User: How can a small helical binder cover a site where exposed aromatic and aliphatic side chains lie among charged ones? The target is a SET domain-containing protein from Thiolapillus brandeum.

Target sequence: MHMDCMNPIFLTRDLAYRLDVRQSGIHGRGVFARQDFQTGDYIGTYWGTKAREVTPYTLHVQNEDGTLFLIEGRNLLRYINHSDDPNAEFDGIHLIARRCIVAGEEITFDYSAGEGISFTH

Starting binder: SKSEIDNMLLEFMDLFSDMLEEVKGDKEKAKKGLDKIYNKMMEKYRKEGDKILMEIADDAYEDSLEMIDELLN

The two are predicted to dock like this:
Amino acid sequence: MHMDCMNPIFLTRDLAYRLDVRQSGIHGRGVFARQDFQTGDYIGTYWGTKAREVTPYTLHVQNEDGTLFLIEGRNLLRYINHSDDPNAEFDGIHLIARRCIVAGEEITFDYSAGEGISFTH
Amino acid sequence: SKSEIDNMLLEFMDLFSDMLEEVKGDKEKAKKGLDKIYNKMMEKYRKEGDKILMEIADDAYEDSLEMIDELLN
Repeated sequence: MHMDCMNPIFLTRDLAYRLDVRQSGIHGRGVFARQDFQTGDYIGTYWGTKAREVTPYTLHVQNEDGTLFLIEGRNLLRYINHSDDPNAEFDGIHLIARRCIVAGEEITFDYSAGEGISFTH
Repeated sequence: SKSEIDNMLLEFMDLFSDMLEEVKGDKEKAKKGLDKIYNKMMEKYRKEGDKILMEIADDAYEDSLEMIDELLN
């Protein structure tokens, strides 16, 4: 899936139809798929407020001019856990399936992936 | 385009966050401030005929209303 080919984005309300937050076998709460996703499928958009301070929920996004925009997550994606072998990755603020994800599977990404995208934990 | 969508979303978030600091917890002022941000963006996109950005701005507005109720309880 490509954002240009599919114009709607999924924020808090729409994410709840596609994702579930519950206890994780990895850590604390986690984000789980309610449906299957294929490689390259758009999953959802990290959404919240501009961060003044870095917290465990801060997504670091590099702007086109190289400057940093910090997002304090307020939607379901704030609970996504880390994996060294993740099934998802961020393209900017948009979460994309890195490989096939089956319904019921926990969705993860690599917190330290790339200079333009990371979580601080 | 993806670039236009991302730029709009980050701009919306930036303006919304600055507005929330300005209203100092006043929910009524926050909703008025959100309306101003929304109307400014919708006027721009209406002039340009960009129906996709208008739909995305609607979604961001609705989510921001819920966020105001949660944050400024």

Reply: It has to bury the greasy surface while giving polar groups partners. Every structure and binding outcome here is a computational prediction, not a measurement. The 73-residue binder uses its first and third helices, which flank the target's Trp47. Each variant mutates the incumbent, the best binder so far.

User: What does L9I do in the first helix?

Reply: Predicted affinity is essentially unchanged. Isoleucine rests against the target's Trp47 and Ile93 just as leucine does, suggesting that either shape suits this hydrophobic patch. The starting design remains the incumbent.

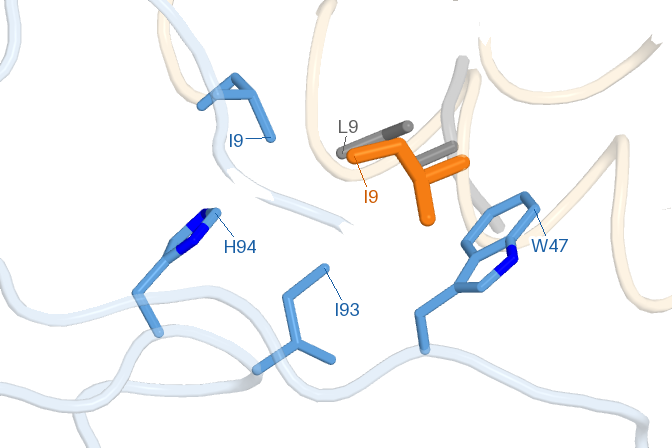
L9I near the target's Trp47 and Ile93, with the old side chain gray, the new one orange and target residues blue. Here and below, any dashes link polar atoms that lie close in one sampled model; some don't hold up in repeat predictions, and the text doesn't count them.

User: What about D63L+M67L in the third helix?

Reply: This variant ranks higher and becomes the incumbent. Leu63 keeps aspartate's contact with the target's Trp47 but gives up Leu11 and a hydrogen bond to Thr12. Leu67, like methionine, lies against the target's Gly48 and Arg74. Nonpolar cover beside the tryptophan may help, though neither mutation can take the credit alone.

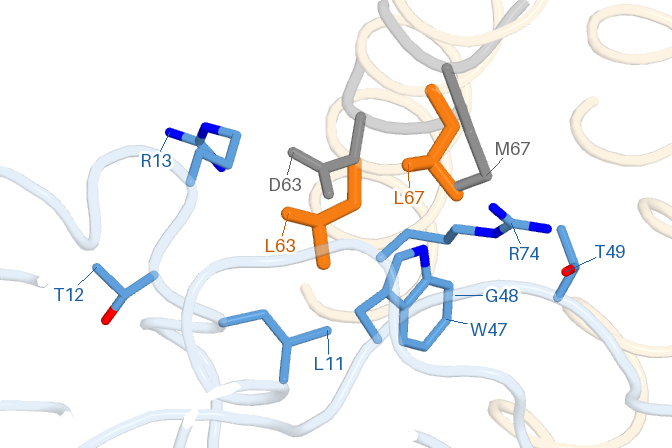
D63L+M67L with the target's Leu11, Thr12, Trp47, Gly48 and Arg74.

User: And S3K+E55I?

Reply: The predicted effect is negative. Lys3 replaces serine's hydrogen bond to the target's Glu64 with a salt bridge. Ile55 only grazes the target's Pro8, where glutamate has no steady partner. An exposed ion pair may add little, but the contacts leave the loss unexplained.

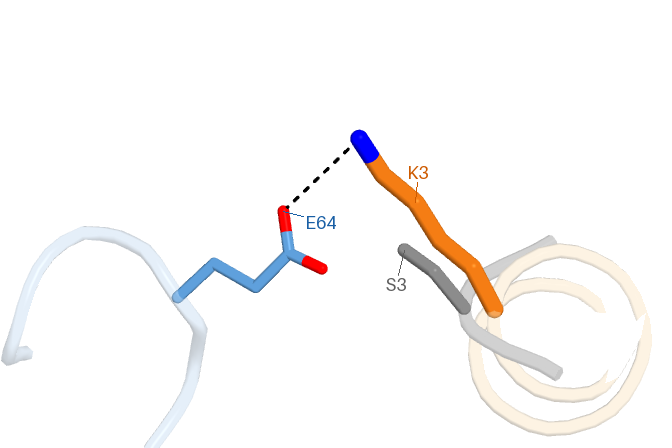
S3K beside the target's Glu64.

User: How does K2R+L63S fare?

Reply: It underperforms in silico. Arg2 lies against the target's His94, abandoning lysine's salt bridge to Asp91. Ser63 hydrogen-bonds to the target's Thr12 but lacks leucine's packing against Trp47. Either loss could matter.

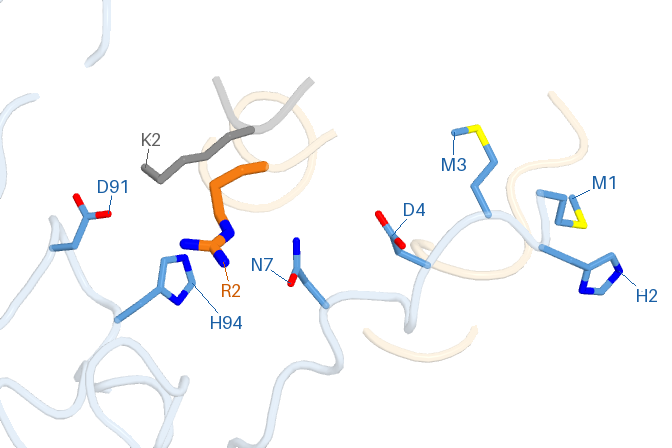
K2R with the target's Asp91 and His94.

User: What happens with S3K+L67M?

Reply: It ranks lower. Lys3 again pairs with the target's Glu64, and Met67 adds Trp47 to leucine's contacts with Gly48 and Arg74. Elsewhere, binder Asp18 loses its salt bridge to the target's Lys50. S3K is common to two setbacks, which makes it a suspect without isolating it.

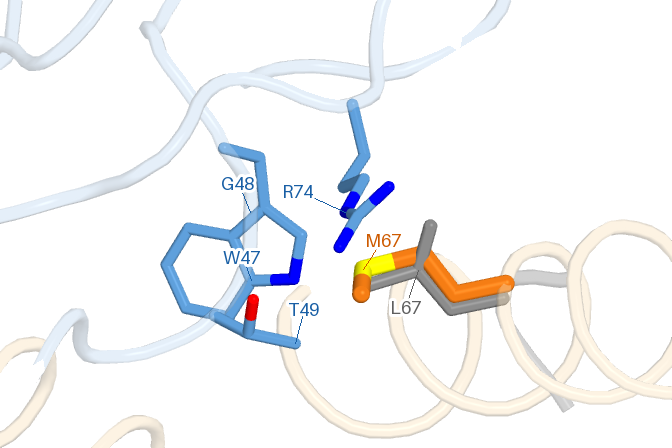
L67M with the target's Trp47, Gly48 and Arg74.

User: Next, K2F+I5F?

Reply: Predicted affinity is much lower. Phe2 cannot make lysine's salt bridge to the target's Asp91 and merely brushes Val61 through Glu64. Phe5 keeps isoleucine's contact with the target's Pro8 and adds Ile9, while binder Ser3 loses its hydrogen bond. This fairly polar edge probably offers the rings too little burial.

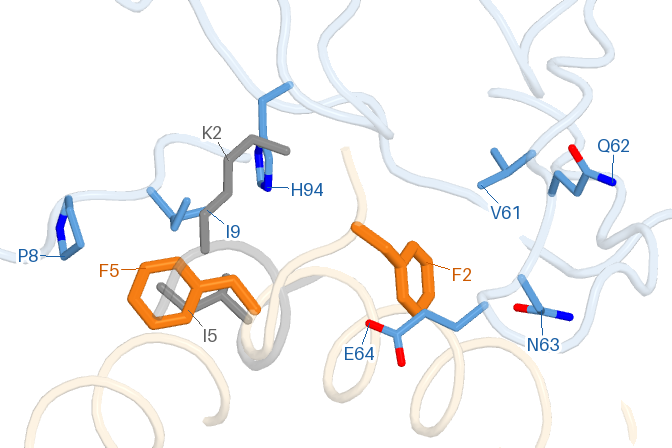
K2F+I5F near the target's Pro8, Ile9 and Val61 through Glu64, with the old binder laid onto the new pose.

User: What does L63E do?

Reply: The predicted effect is positive, and this becomes the incumbent. Glutamate preserves leucine's contact with the target's Trp47, adds Leu11, and hydrogen-bonds to both the side chain and backbone of Thr12. Its methylenes seem to supply packing while its carboxylate reaches polar partners. With only one mutation, the gain belongs to Glu63.

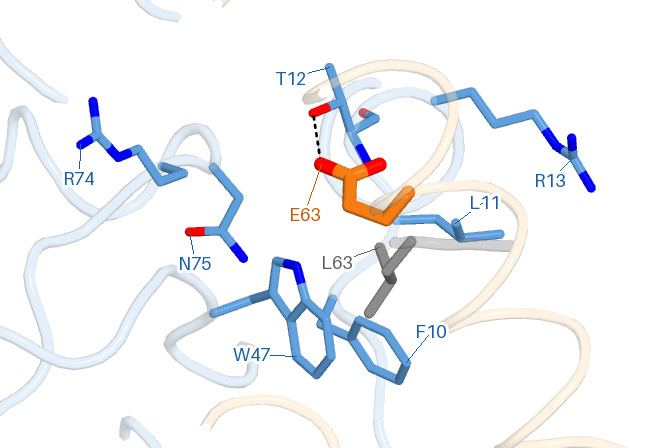
L63E with the target's Leu11, Thr12 and Trp47.

User: And M13L+D59Y?

Reply: This variant is predicted to bind far more weakly. Leu13 retains methionine's contacts with the target's Trp47, Gly48 and Ile71, adding Phe69. Tyr59 removes a negative charge near the target's Asp14, but leaves Phe10 and Leu11 for Arg13 and Thr45. The binder shifts and its first helix loses contacts with the target's Pro8 and His94, so one or both new shapes may fit the original pose poorly.

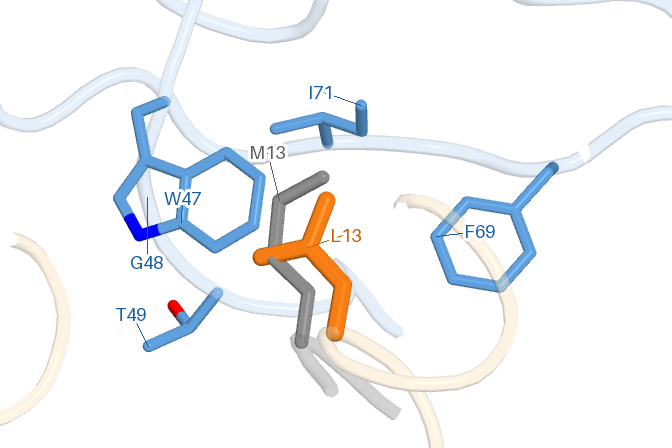
M13L with the target's Trp47, Gly48, Phe69 and Ile71.

User: How about E63S+L67M?

Reply: It ranks far lower. Ser63 hydrogen-bonds to the target's Thr12 and Trp47, but lacks glutamate's packing and its bond to the Thr12 backbone. Met67 touches the target's Gly48 as well as Arg74. Serine is plausibly too short, although both mutations have also appeared in other weaker-ranked variants.

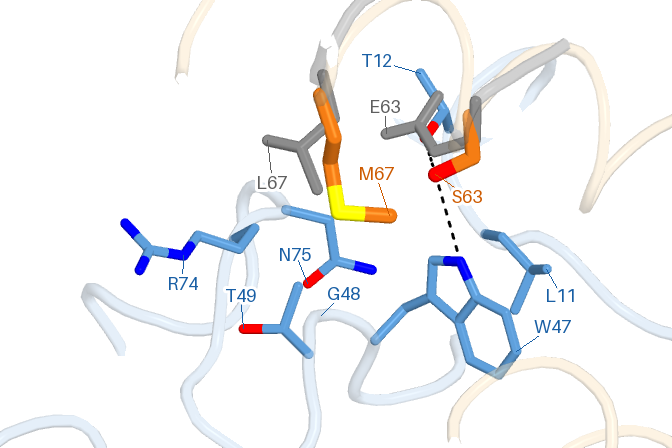
E63S+L67M with the target's Leu11, Thr12, Trp47, Gly48 and Arg74.

User: What comes of L20G+D59G?

Reply: The predicted effect is strongly negative. Gly20 loses leucine's faint contact with the target's Thr49, and Gly59 scarcely reaches Phe10 and Leu11, which aspartate lies against. Glycine also tends to destabilize helices, a likely further cost.

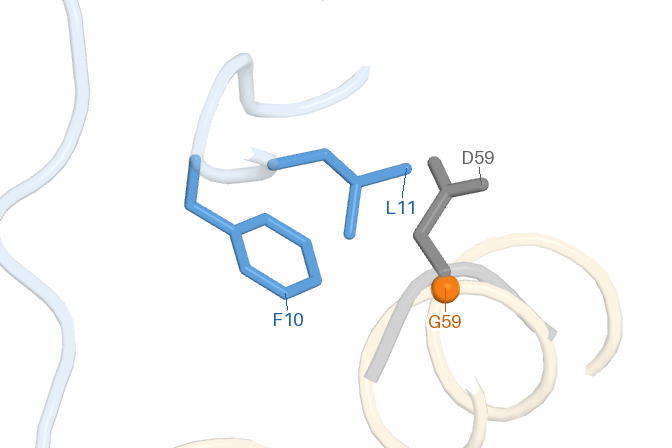
D59G beside the target's Phe10 and Leu11.

User: And I52E+E63D?

Reply: It underperforms badly in silico. Position 52 skims the target's Asn7 with either side chain. Asp63 keeps both hydrogen bonds to the target's Thr12 but, one methylene shorter, loses Trp47. Reach may therefore matter, though Glu52 could share the blame.

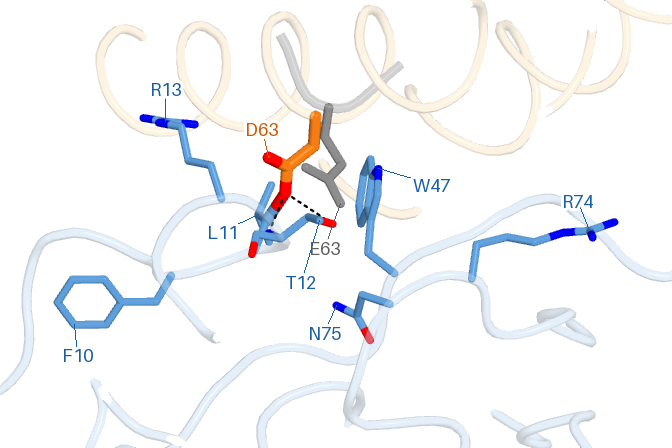
E63D with the target's Leu11, Thr12 and Trp47.

User: What about E62D+S64E?

Reply: Predicted affinity is lower. Asp62 keeps the salt bridge to the target's Arg13 but loses glutamate's contact with Leu11. Binder Glu64 packs against the target's Trp47, which serine hardly reaches. That gain may be outweighed by the lost packing and by binder Asp14 and Asp18 losing contacts with the target's Lys50.

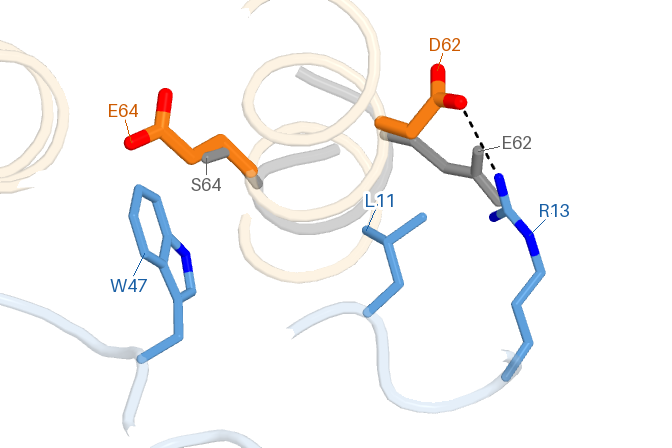
E62D+S64E with the target's Leu11, Arg13 and Trp47.

User: How does E62P+S64N compare?

Reply: It ranks much lower. Pro62 forfeits glutamate's contacts with the target's Leu11 and Arg13, while Asn64, like serine, only grazes Trp47. Proline has no backbone amide hydrogen and probably distorts the third helix.

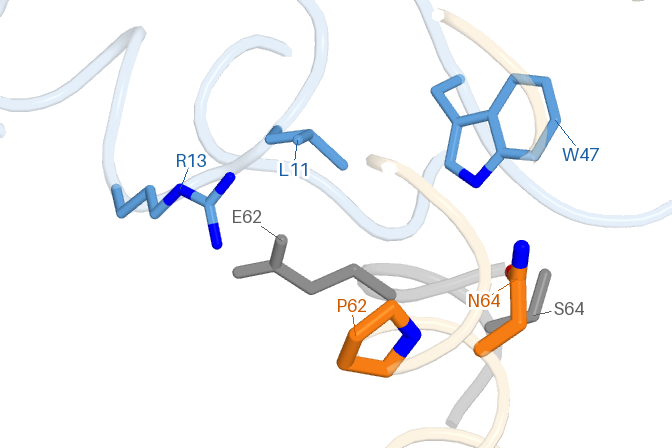
E62P+S64N with the target's Leu11, Arg13 and Trp47.

User: And I56L+E62P?

Reply: Predicted binding is again far weaker. Leu56 touches only the target's Pro8, whereas isoleucine also covers Asn7 and Phe10. Pro62 has no steady partner, and neighboring Glu63 loses a hydrogen bond to the target's Thr12. The shared proline is the likelier cause, leaving leucine's effect uncertain.

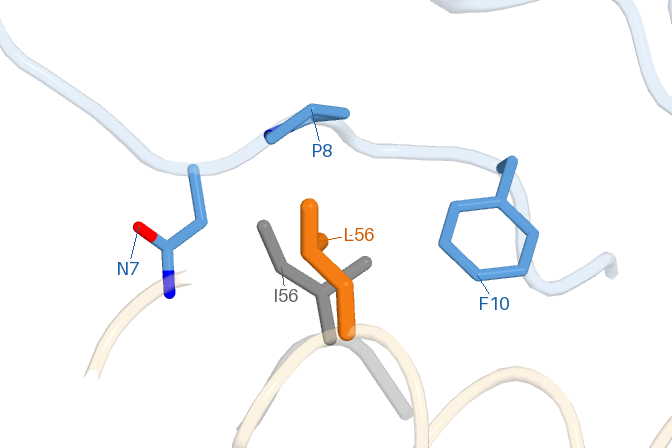
I56L with the target's Asn7, Pro8 and Phe10.

User: What does D6Y+E63D do?

Reply: Predicted affinity falls sharply. Tyr6 trades aspartate's hydrogen bond to the target's His94 for one to the Gln62 backbone, and lies against Val61, Gly92 and Ile93. Asp63 retains only the target's Leu11, losing Thr12 and Trp47. This again fits a preference for glutamate, though tyrosine may contribute to the drop.

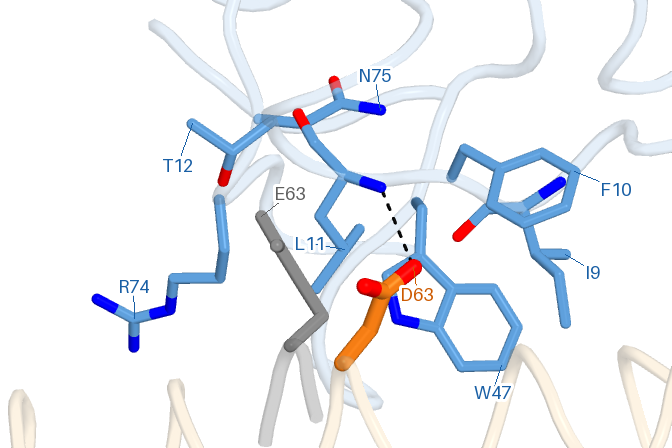
E63D near the target's Leu11, Thr12 and Trp47.

User: What about I56M+S64D?

Reply: It outperforms the incumbent in silico and replaces it. Met56 keeps isoleucine's contacts with the target's Asn7 and Pro8 but not Phe10. Where serine barely reaches the target's Trp47, Asp64 packs against it and forms a hydrogen bond, presumably to the indole NH. That bond is a plausible source of the gain, but the two mutations are not separated.

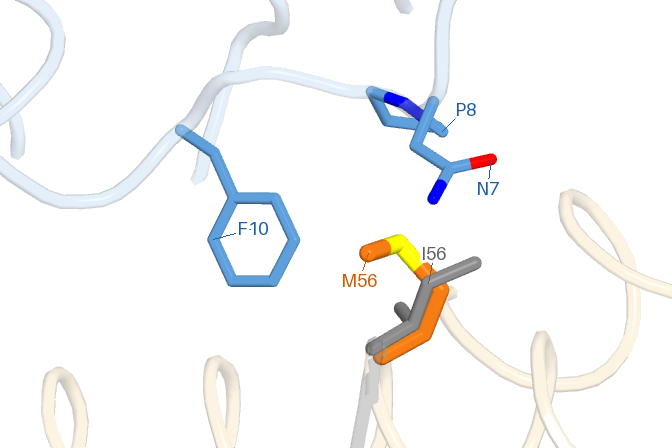
I56M with the target's Asn7, Pro8 and Phe10.

User: Which design is best overall?

Reply: That one, carrying I56M+D63E+S64D+M67L relative to the start. It ranks far higher than the starting design, and its interface is modelled with confidence.

Final binder: SKSEIDNMLLEFMDLFSDMLEEVKGDKEKAKKGLDKIYNKMMEKYRKEGDKILMEMADDAYEEDLELIDELLN

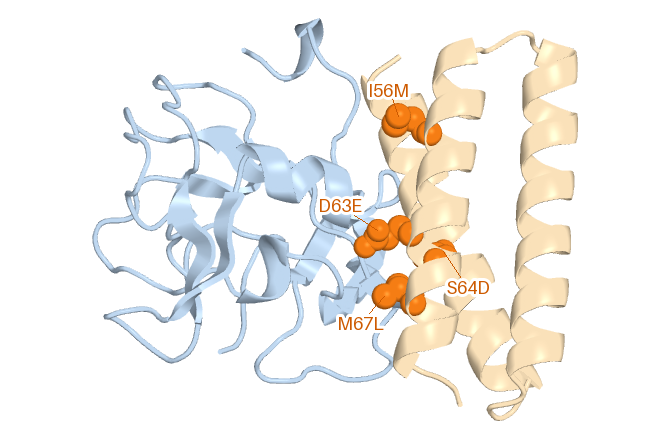
The final complex, with the target pale blue, the binder pale orange and side chains that differ from the start as orange spheres.

User: So what does this target want from a binder?

Reply: The predictions favor surrounding the target's Trp47 with packing and well-placed polar groups. In the binder's first helix, Leu9, Leu10, Phe12 and Met13 cover the patch formed by Trp47, Phe69, Ile71 and Ile93. Binder Asp14, Asp18 and Glu21 pair with the target's Lys50 and Arg52, while Lys2, Ser3 and Asp6 meet its Asp91, Glu64 and His94. Many of these positions are never varied, so their roles rest on modelled contacts.

In the third helix, the clearest preference is glutamate at 63, long enough to lie against the target's Trp47 while bonding to Thr12. The favored design also has glutamate at 62 for the target's Arg13 and Leu11, aspartate at 64 for Trp47, and nonpolar side chains at 56 and 67.

The predictions argue against proline or glycine within the helices, shorter side chains at 62 and 63, lysine at 3, and aromatic replacements at 2, 5, 6 and 59. All those warnings come from paired mutations, so they are less certain than the preference for Glu63 over leucine.